# Substitutions in a minibinder against a YhcH/YjgK/YiaL family protein

The binder covers a surface made mostly of β-strands on a YhcH/YjgK/YiaL family protein from Lactobacillaceae. Leucine, valine and aromatic side chains line this face, with charged residues around it. All structures and effects on binding described here are computed predictions, not measurements.

Target sequence: MEYRTEDINNFQFEIHEKRLDLHYIVSGEEQIDVSPDTAFVPVTEYNSDRDIQYVKEPSHYNKVILHAGDFVLIGMHEPHRTNGMVDGKSADVRKIVLKLGKE

Starting binder, 86 residues: EEVTLTFELEDDDGDEQVIEFPIDLDSPRFQQFRTKIPRVTNFRLILTVGDEVREASFAVPPGGPKESERLELPDGLWLEIEVVNR

Here is the predicted structure of the unmutated complex.
Amino acid sequence: MEYRTEDINNFQFEIHEKRLDLHYIVSGEEQIDVSPDTAFVPVTEYNSDRDIQYVKEPSHYNKVILHAGDFVLIGMHEPHRTNGMVDGKSADVRKIVLKLGKE
Amino acid sequence: EEVTLTFELEDDDGDEQVIEFPIDLDSPRFQQFRTKIPRVTNFRLILTVGDEVREASFAVPPGGPKESERLELPDGLWLEIEVVNR
């Protein structure tokens, strides 16, 4: 399966309850939006099978531009969205995604 | 208990960087870092929970297919690593 970055505004913000995510960019570039504000406003019910809940766009969030060699860590309950194109240019990305969770 | 996530990054030239993330799983926080190893070829992850240590290693070849590994860890912890590429 192939993917390219897209306009990040096409994506909803989401949270995870049981895991953190870490993204490390190997090549390419990607925008990831992350809010440290864990007082989110739910849009969907929590899906326990996927460990995901979609939430309303936070009033404040960081627009993180990642290039090769950059990490971002996204905590549990922190609203985020990924796969954002940088400078309006859709491009290929290679990254390592780590998920650390507790049952 | 204390949880520490340690990344050992290495490139083809043998340059290395070690990055430690101390993590409170009850309240993890957004962080970002820039490494000195932008062309990683080997990636080793070490998870430390109290006295327990677990590790996983991946080669990160250019253009390779998706690769993933999942580790079960003490106290119901789990770790999943996926290399995503095009």
């Amino acid at each position: 399966m192939e993917y390219r970055t897209e306009d990040i505004n096409n994506f909803q913000f989401e949270i995870h309850e049981k895991r953190l995510d870490l993204h490390y960019i190997v090549s390419g570039e990607e925008q990831i939006d992350v809010s440290p504000d864990t007082a989110f406003v739910p849009v969907t019910e929590y899906n326990s099978d996927r460990d995901i809940q979609y939430v309303k766009e936070p009033s404040h969030y960081n627009k993180v531009i990642l290039h090769a060699g950059d990490f971002v860590l996204i905590g549990m309950h922190e609203p985020h969205r990924t796969n954002g194109m940088v400078d309006g240019k859709s491009a290929d990305v290679r990254k390592i995604v780590l998920k650390l969770g507790k049952e | 208990e204390e949880v520490t996530l340690t990344f050992e990054l290495e490139d083809d030239d043998g340059d290395e960087q070690v990055i430690e993330f101390p993590i409170d799983l009850d309240s993890p926080r957004f962080q970002q870092f820039r490494t000195k190893i932008p062309r990683v070829t080997n990636f080793r992850l070490i998870l430390t929970v109290g006295d327990e240590v677990r590790e996983a290693s991946f080669a990160v070849p250019p253009g390779g297919p998706k690769e993933s590994e999942r580790l079960e860890l003490p106290d119901g912890l789990w770790l999943e690593i996926e290399v995503v590429n095009r």

In the starting model, binder residues 31–35 pair with target G69–L73, and binder residues 76–84 run along target K95–E103. Each variant is made from the reference, the best design up to that point, and compared with it.

## Q31->V

Binder Q31, in strand 3, forms a backbone hydrogen bond with target L73. The valine variant scores about level with the reference and is not kept. Valine preserves the bond and adds packing against L73, but binder L5 and L79 lose contact with target L98, which may offset the gain.

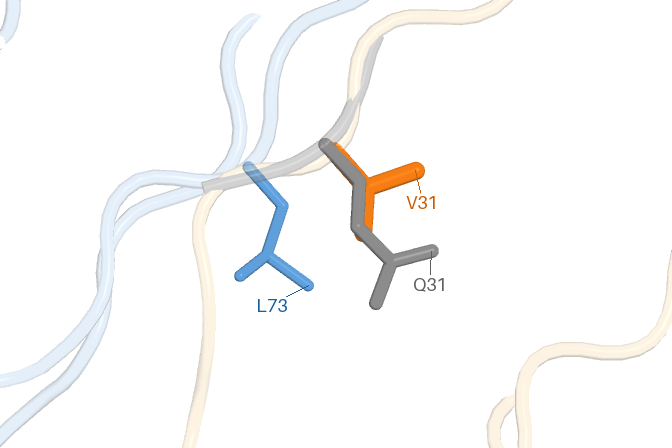
Q31->V beside target L73, with the old side chain in gray, the new one in orange and target residues in blue. Throughout, dashed lines are the polar contacts of just the one model drawn; some don't hold up in repeat predictions, and the text doesn't count them.

## E72->F

Binder E72, in strand 6, lies near the like-charged target E103. Phenylalanine here leaves the score essentially unchanged, so the reference stands. The ring only grazes E103, and removing the charge pairing brings no evident benefit, suggesting that the repulsion costs little.

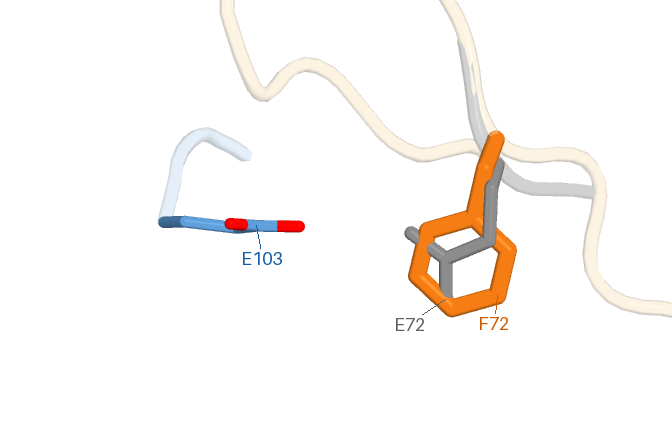
E72->F near target E103.

## N85->Y

Near the end of strand 7, binder N85 rests against target R94. The tyrosine variant scores much like the reference and is set aside. Tyrosine also lies against R94, while the backbone of binder P61 loses its hydrogen bond to that arginine. The larger side chain seems to be accommodated without advantage.

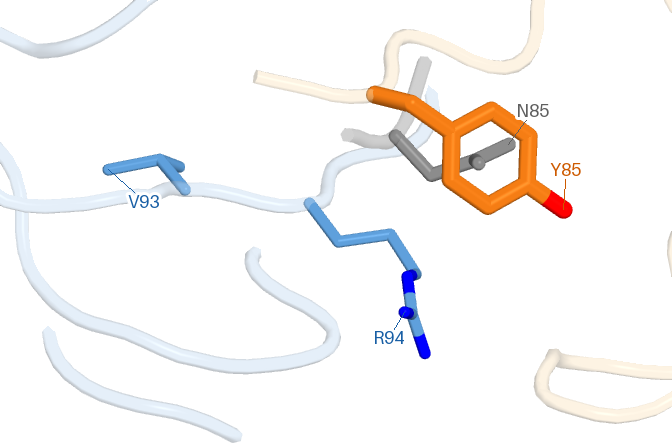
N85->Y with target V93 and R94.

## L77->Y

Binder L77, at the start of strand 7, contacts target K102. With tyrosine the score hardly moves, and leucine stays. The ring takes over the same contact, so an aliphatic or an aromatic group can probably serve beside this lysine.

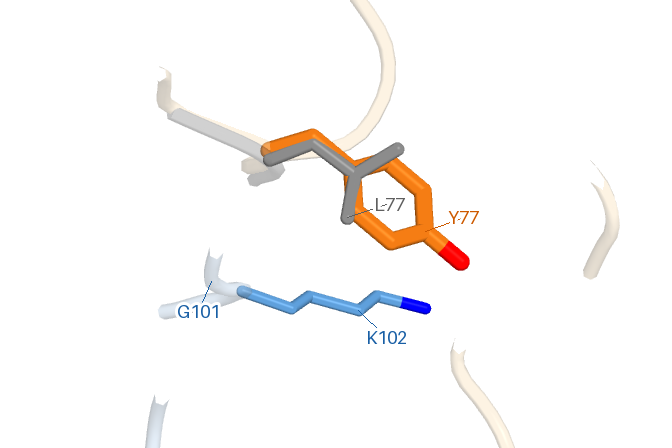
L77->Y with target G101 and K102.

## L79->E

From strand 7, binder L79 packs against target L98 and L100. Glutamate scores below the reference and is dropped. It loses both leucines and makes only a glancing contact with K99, while binder L5 also leaves L98. A carboxylate is costly to strip of water and probably cannot replace a hydrocarbon on this nonpolar patch.

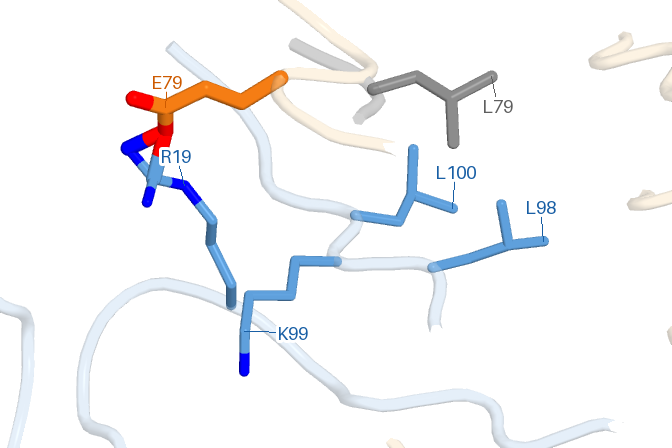
L79->E with target R19, L98, K99 and L100.

## L9->W

Binder L9, in strand 1, lightly brushes target Y24 and F71. The tryptophan variant scores below the reference, which is retained. Tryptophan finds no stable target contact, and binder F21 and I23 lose their packing on target L22 and L20. The bulky ring may disturb how the neighboring strand presents its side chains.

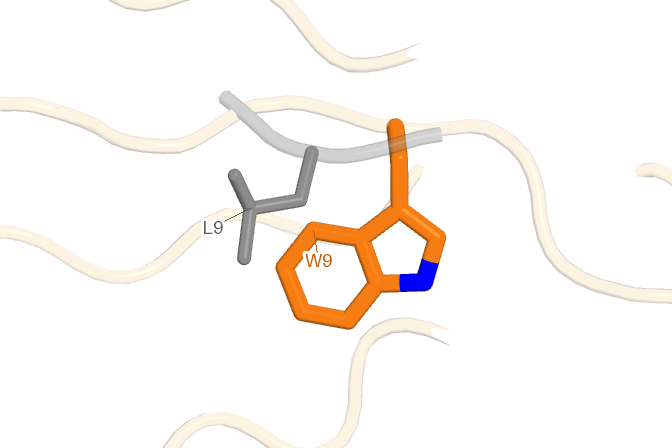
L9->W with the old binder laid onto the new pose and no target residue close enough to be drawn.

## L25->R

Binder L25 reaches from a loop to target L100. Arginine puts the score below that of the reference and is not carried forward. The new side chain leaves L100 and merely skims M76, and nearby binder P28 loses contact with target G75. As at position 79, a charged group appears to be a poor substitute for leucine packing.

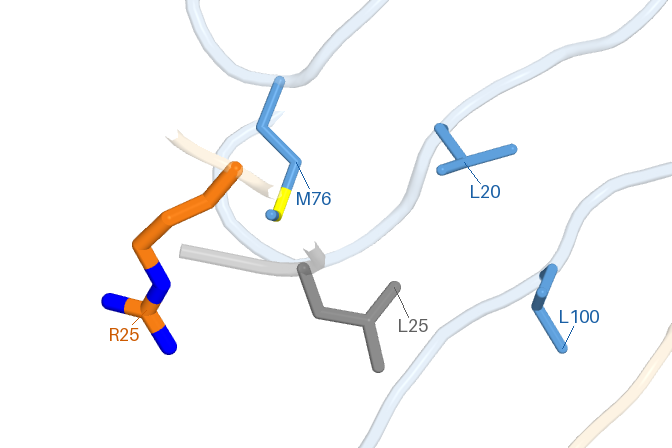
L25->R with target L20, M76 and L100.

## E82->M

In strand 7, binder E82 makes a backbone hydrogen bond with target V97. Methionine scores on a par with the reference and is not adopted. The bond persists and the side chain gains no packing, consistent with a position that contributes mainly through its backbone.

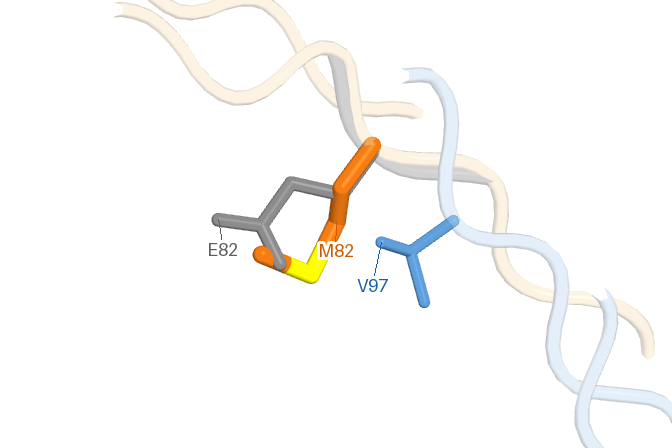
E82->M opposite target V97.

## V40->G

Binder V40 sits in a loop against target Y24. The glycine variant falls below the reference in score, so valine remains. Glycine gives up Y24 and is only marginally in touch with V26, and binder T35 loses its packing on target G69. Removing the side chain probably both uncovers the tyrosine and loosens the loop.

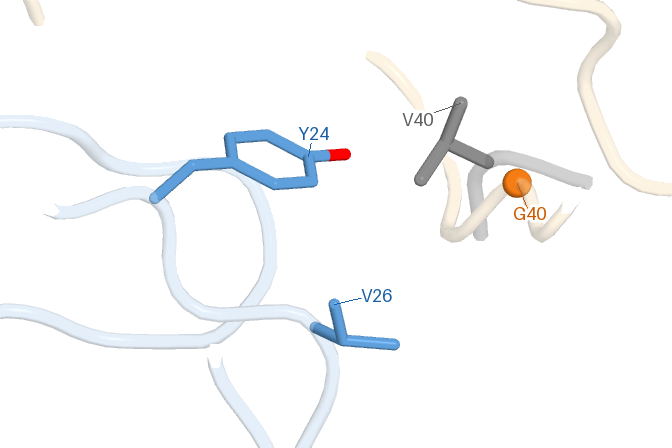
V40->G with target Y24 and V26.

## G76->D

Binder G76, in the loop before strand 7, forms a backbone hydrogen bond with target E103. Aspartate makes no appreciable difference to the score and is left out. It keeps the bond and lies against E103 despite their shared charge, another sign that charge matters little at this end of the target chain.

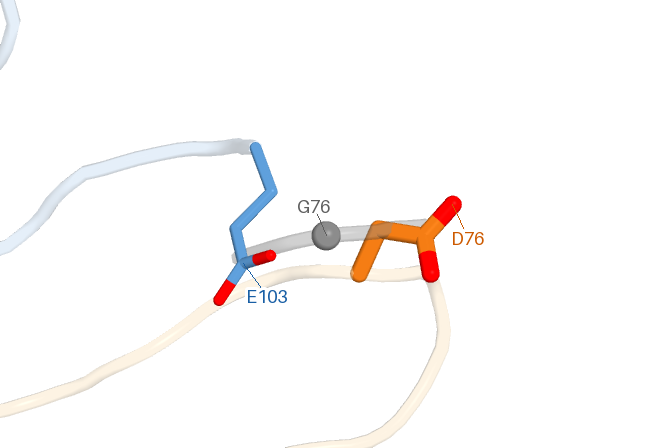
G76->D beside target E103.

## N42->E

Binder N42, in strand 4, has no persistent contact with the target. The glutamate variant scores above the reference and replaces it. E42 makes no stable contact either. Elsewhere, binder R34 gains packing on target D70 and binder V40 on target V26, while binder F21 loses target L22. The effect may be indirect, and the contacts do not explain it.

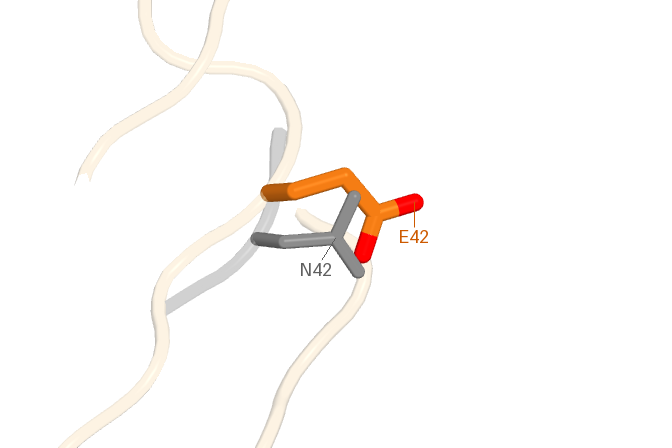
N42->E, with no target residue close enough to be drawn.

## V84->I

In the reference, which now carries E42, binder V84 in strand 7 hydrogen-bonds through its backbone to target K95. Isoleucine scores about the same and is not retained. It keeps the bond and adds packing on K95 and V97, while binder V40 loses target V26. Either β-branched residue seems to suit the strand.

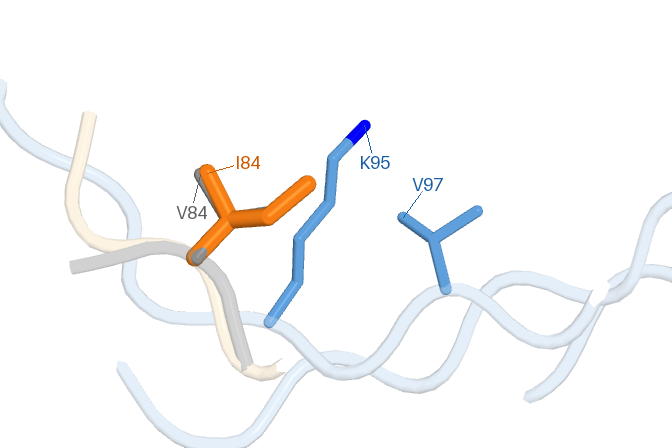
V84->I with target K95 and V97.

## L9->S

Binder L9 packs against target Y24 in the current reference. With serine the design scores below the reference, and leucine is kept. Serine has no lasting target contact, and binder I23 and T35 lose packing on target L73 and G69. Since both a much larger and a smaller residue do worse, the fit of leucine itself may matter.

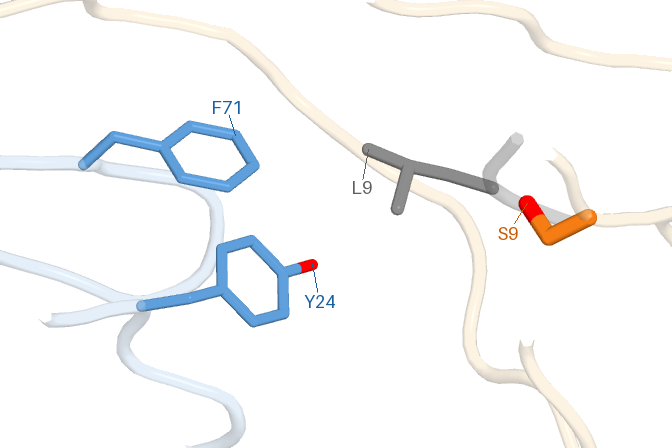
L9->S with target Y24 and F71.

## R86->N

The binder's last residue, R86, lies against target Y3 and makes a backbone hydrogen bond with target V93. The asparagine variant scores far above the reference and becomes the new one, keeping E42. N86 preserves the backbone bond, packs on V93 and adds a hydrogen bond to target N83. A short, neutral amide may seat the end of the strand better than a long cation in a region that includes target R4 and R94. Contacts also shift farther away, with binder V3 gaining target L100 and binder F7 losing target F71, so the cause is not certain.

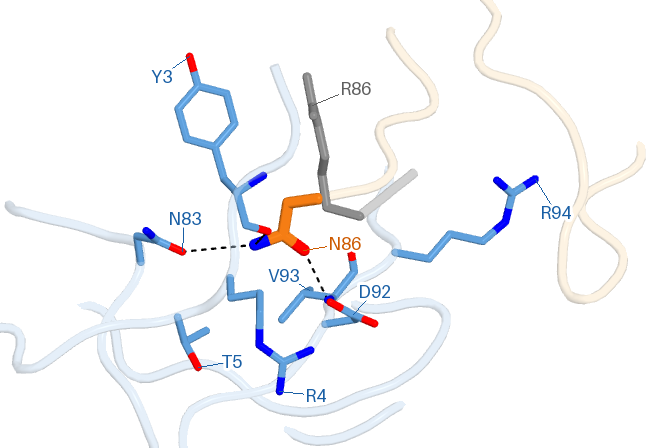
R86->N with target Y3, R4, T5, N83, D92, V93 and R94.

## L9->F

With E42 and N86 in place, binder L9 still rests on target Y24. Phenylalanine scores far below the reference and is discarded. The ring holds no steady target contact, and packing is lost between binder F21 and target L73, binder F30 and target N62, and binder V40 and target V26. Hydrophobicity alone is apparently not enough. Taken with tryptophan and serine, this suggests that leucine's size and shape help organize the surrounding interface.

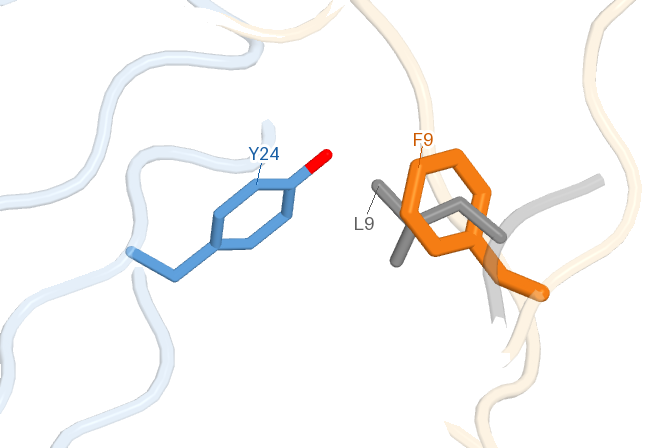
L9->F near target Y24.

## I37->V

Binder I37, in a loop, is in only faint contact with target Y24 and G69. The valine variant scores close to the reference, which stays unchanged. Valine grazes the same residues, so the missing methyl group seems to matter little. The hydrogen bond from binder N86 to target N83 disappears without a clear penalty, which cautions against crediting that bond alone for the gain from R86->N.

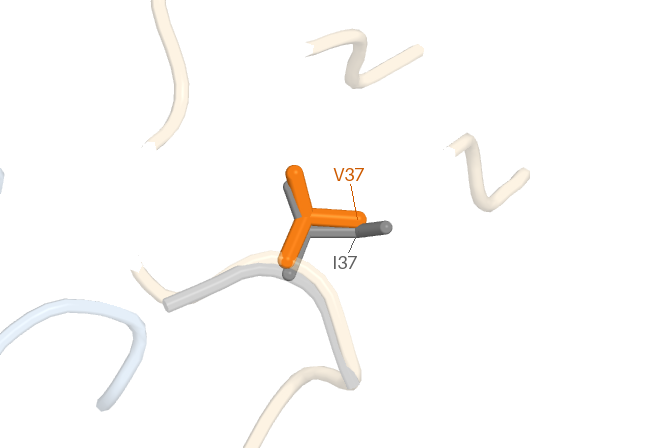
I37->V, with no target residue close enough to be drawn.

## The final design

The best design is N42->E/R86->N. It scores far above the starting binder, and its interface is predicted with confidence.

Final sequence: EEVTLTFELEDDDGDEQVIEFPIDLDSPRFQQFRTKIPRVTEFRLILTVGDEVREASFAVPPGGPKESERLELPDGLWLEIEVVNN

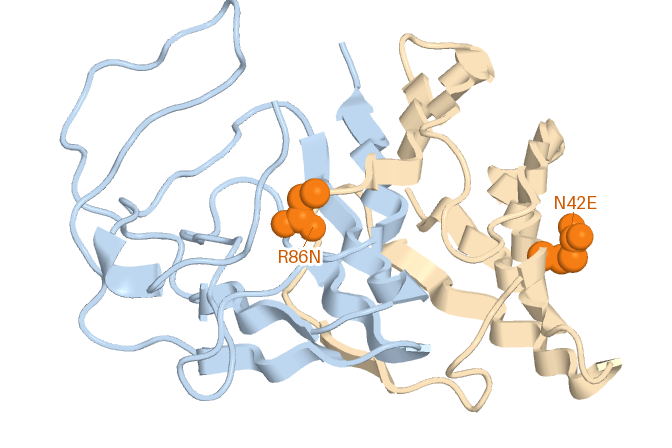
The whole final complex, with the target in pale blue, the binder in pale orange and the side chains that differ from the start as orange spheres.

## What the predictions favor on this target

The predictions favor a binder that pairs with both exposed strand edges and covers the nonpolar face between them. Binder Q31, F33 and T35 make backbone hydrogen bonds to target L73, F71 and G69, while W78, E80, E82, V84 and N86 do so to target G101, K99, V97, K95 and V93. Side chains can vary at positions 31, 82 and 84, where the tested substitutions preserve the pairing.

Nonpolar side chains appear to carry the center. The favored residues are leucine at binder positions 25 and 79 against target L100, and leucine at 9 and valine at 40 against target Y24. Binder F7, F21, F30, F33, F43 and W78 add aromatic packing, and binder R34 forms a salt bridge with target D70, although none of these was varied. At the C-terminus, asparagine is strongly preferred to arginine beside target N83 and V93. Glutamate is preferred to asparagine at position 42, for reasons that remain unclear.

The changes to avoid are charged residues on the L98/L100 patch, glycine at position 40, and aromatic residues or serine at position 9. Adjusting charge near target E103 or adding bulk at binder positions 77 and 85 brings no predicted gain in binding.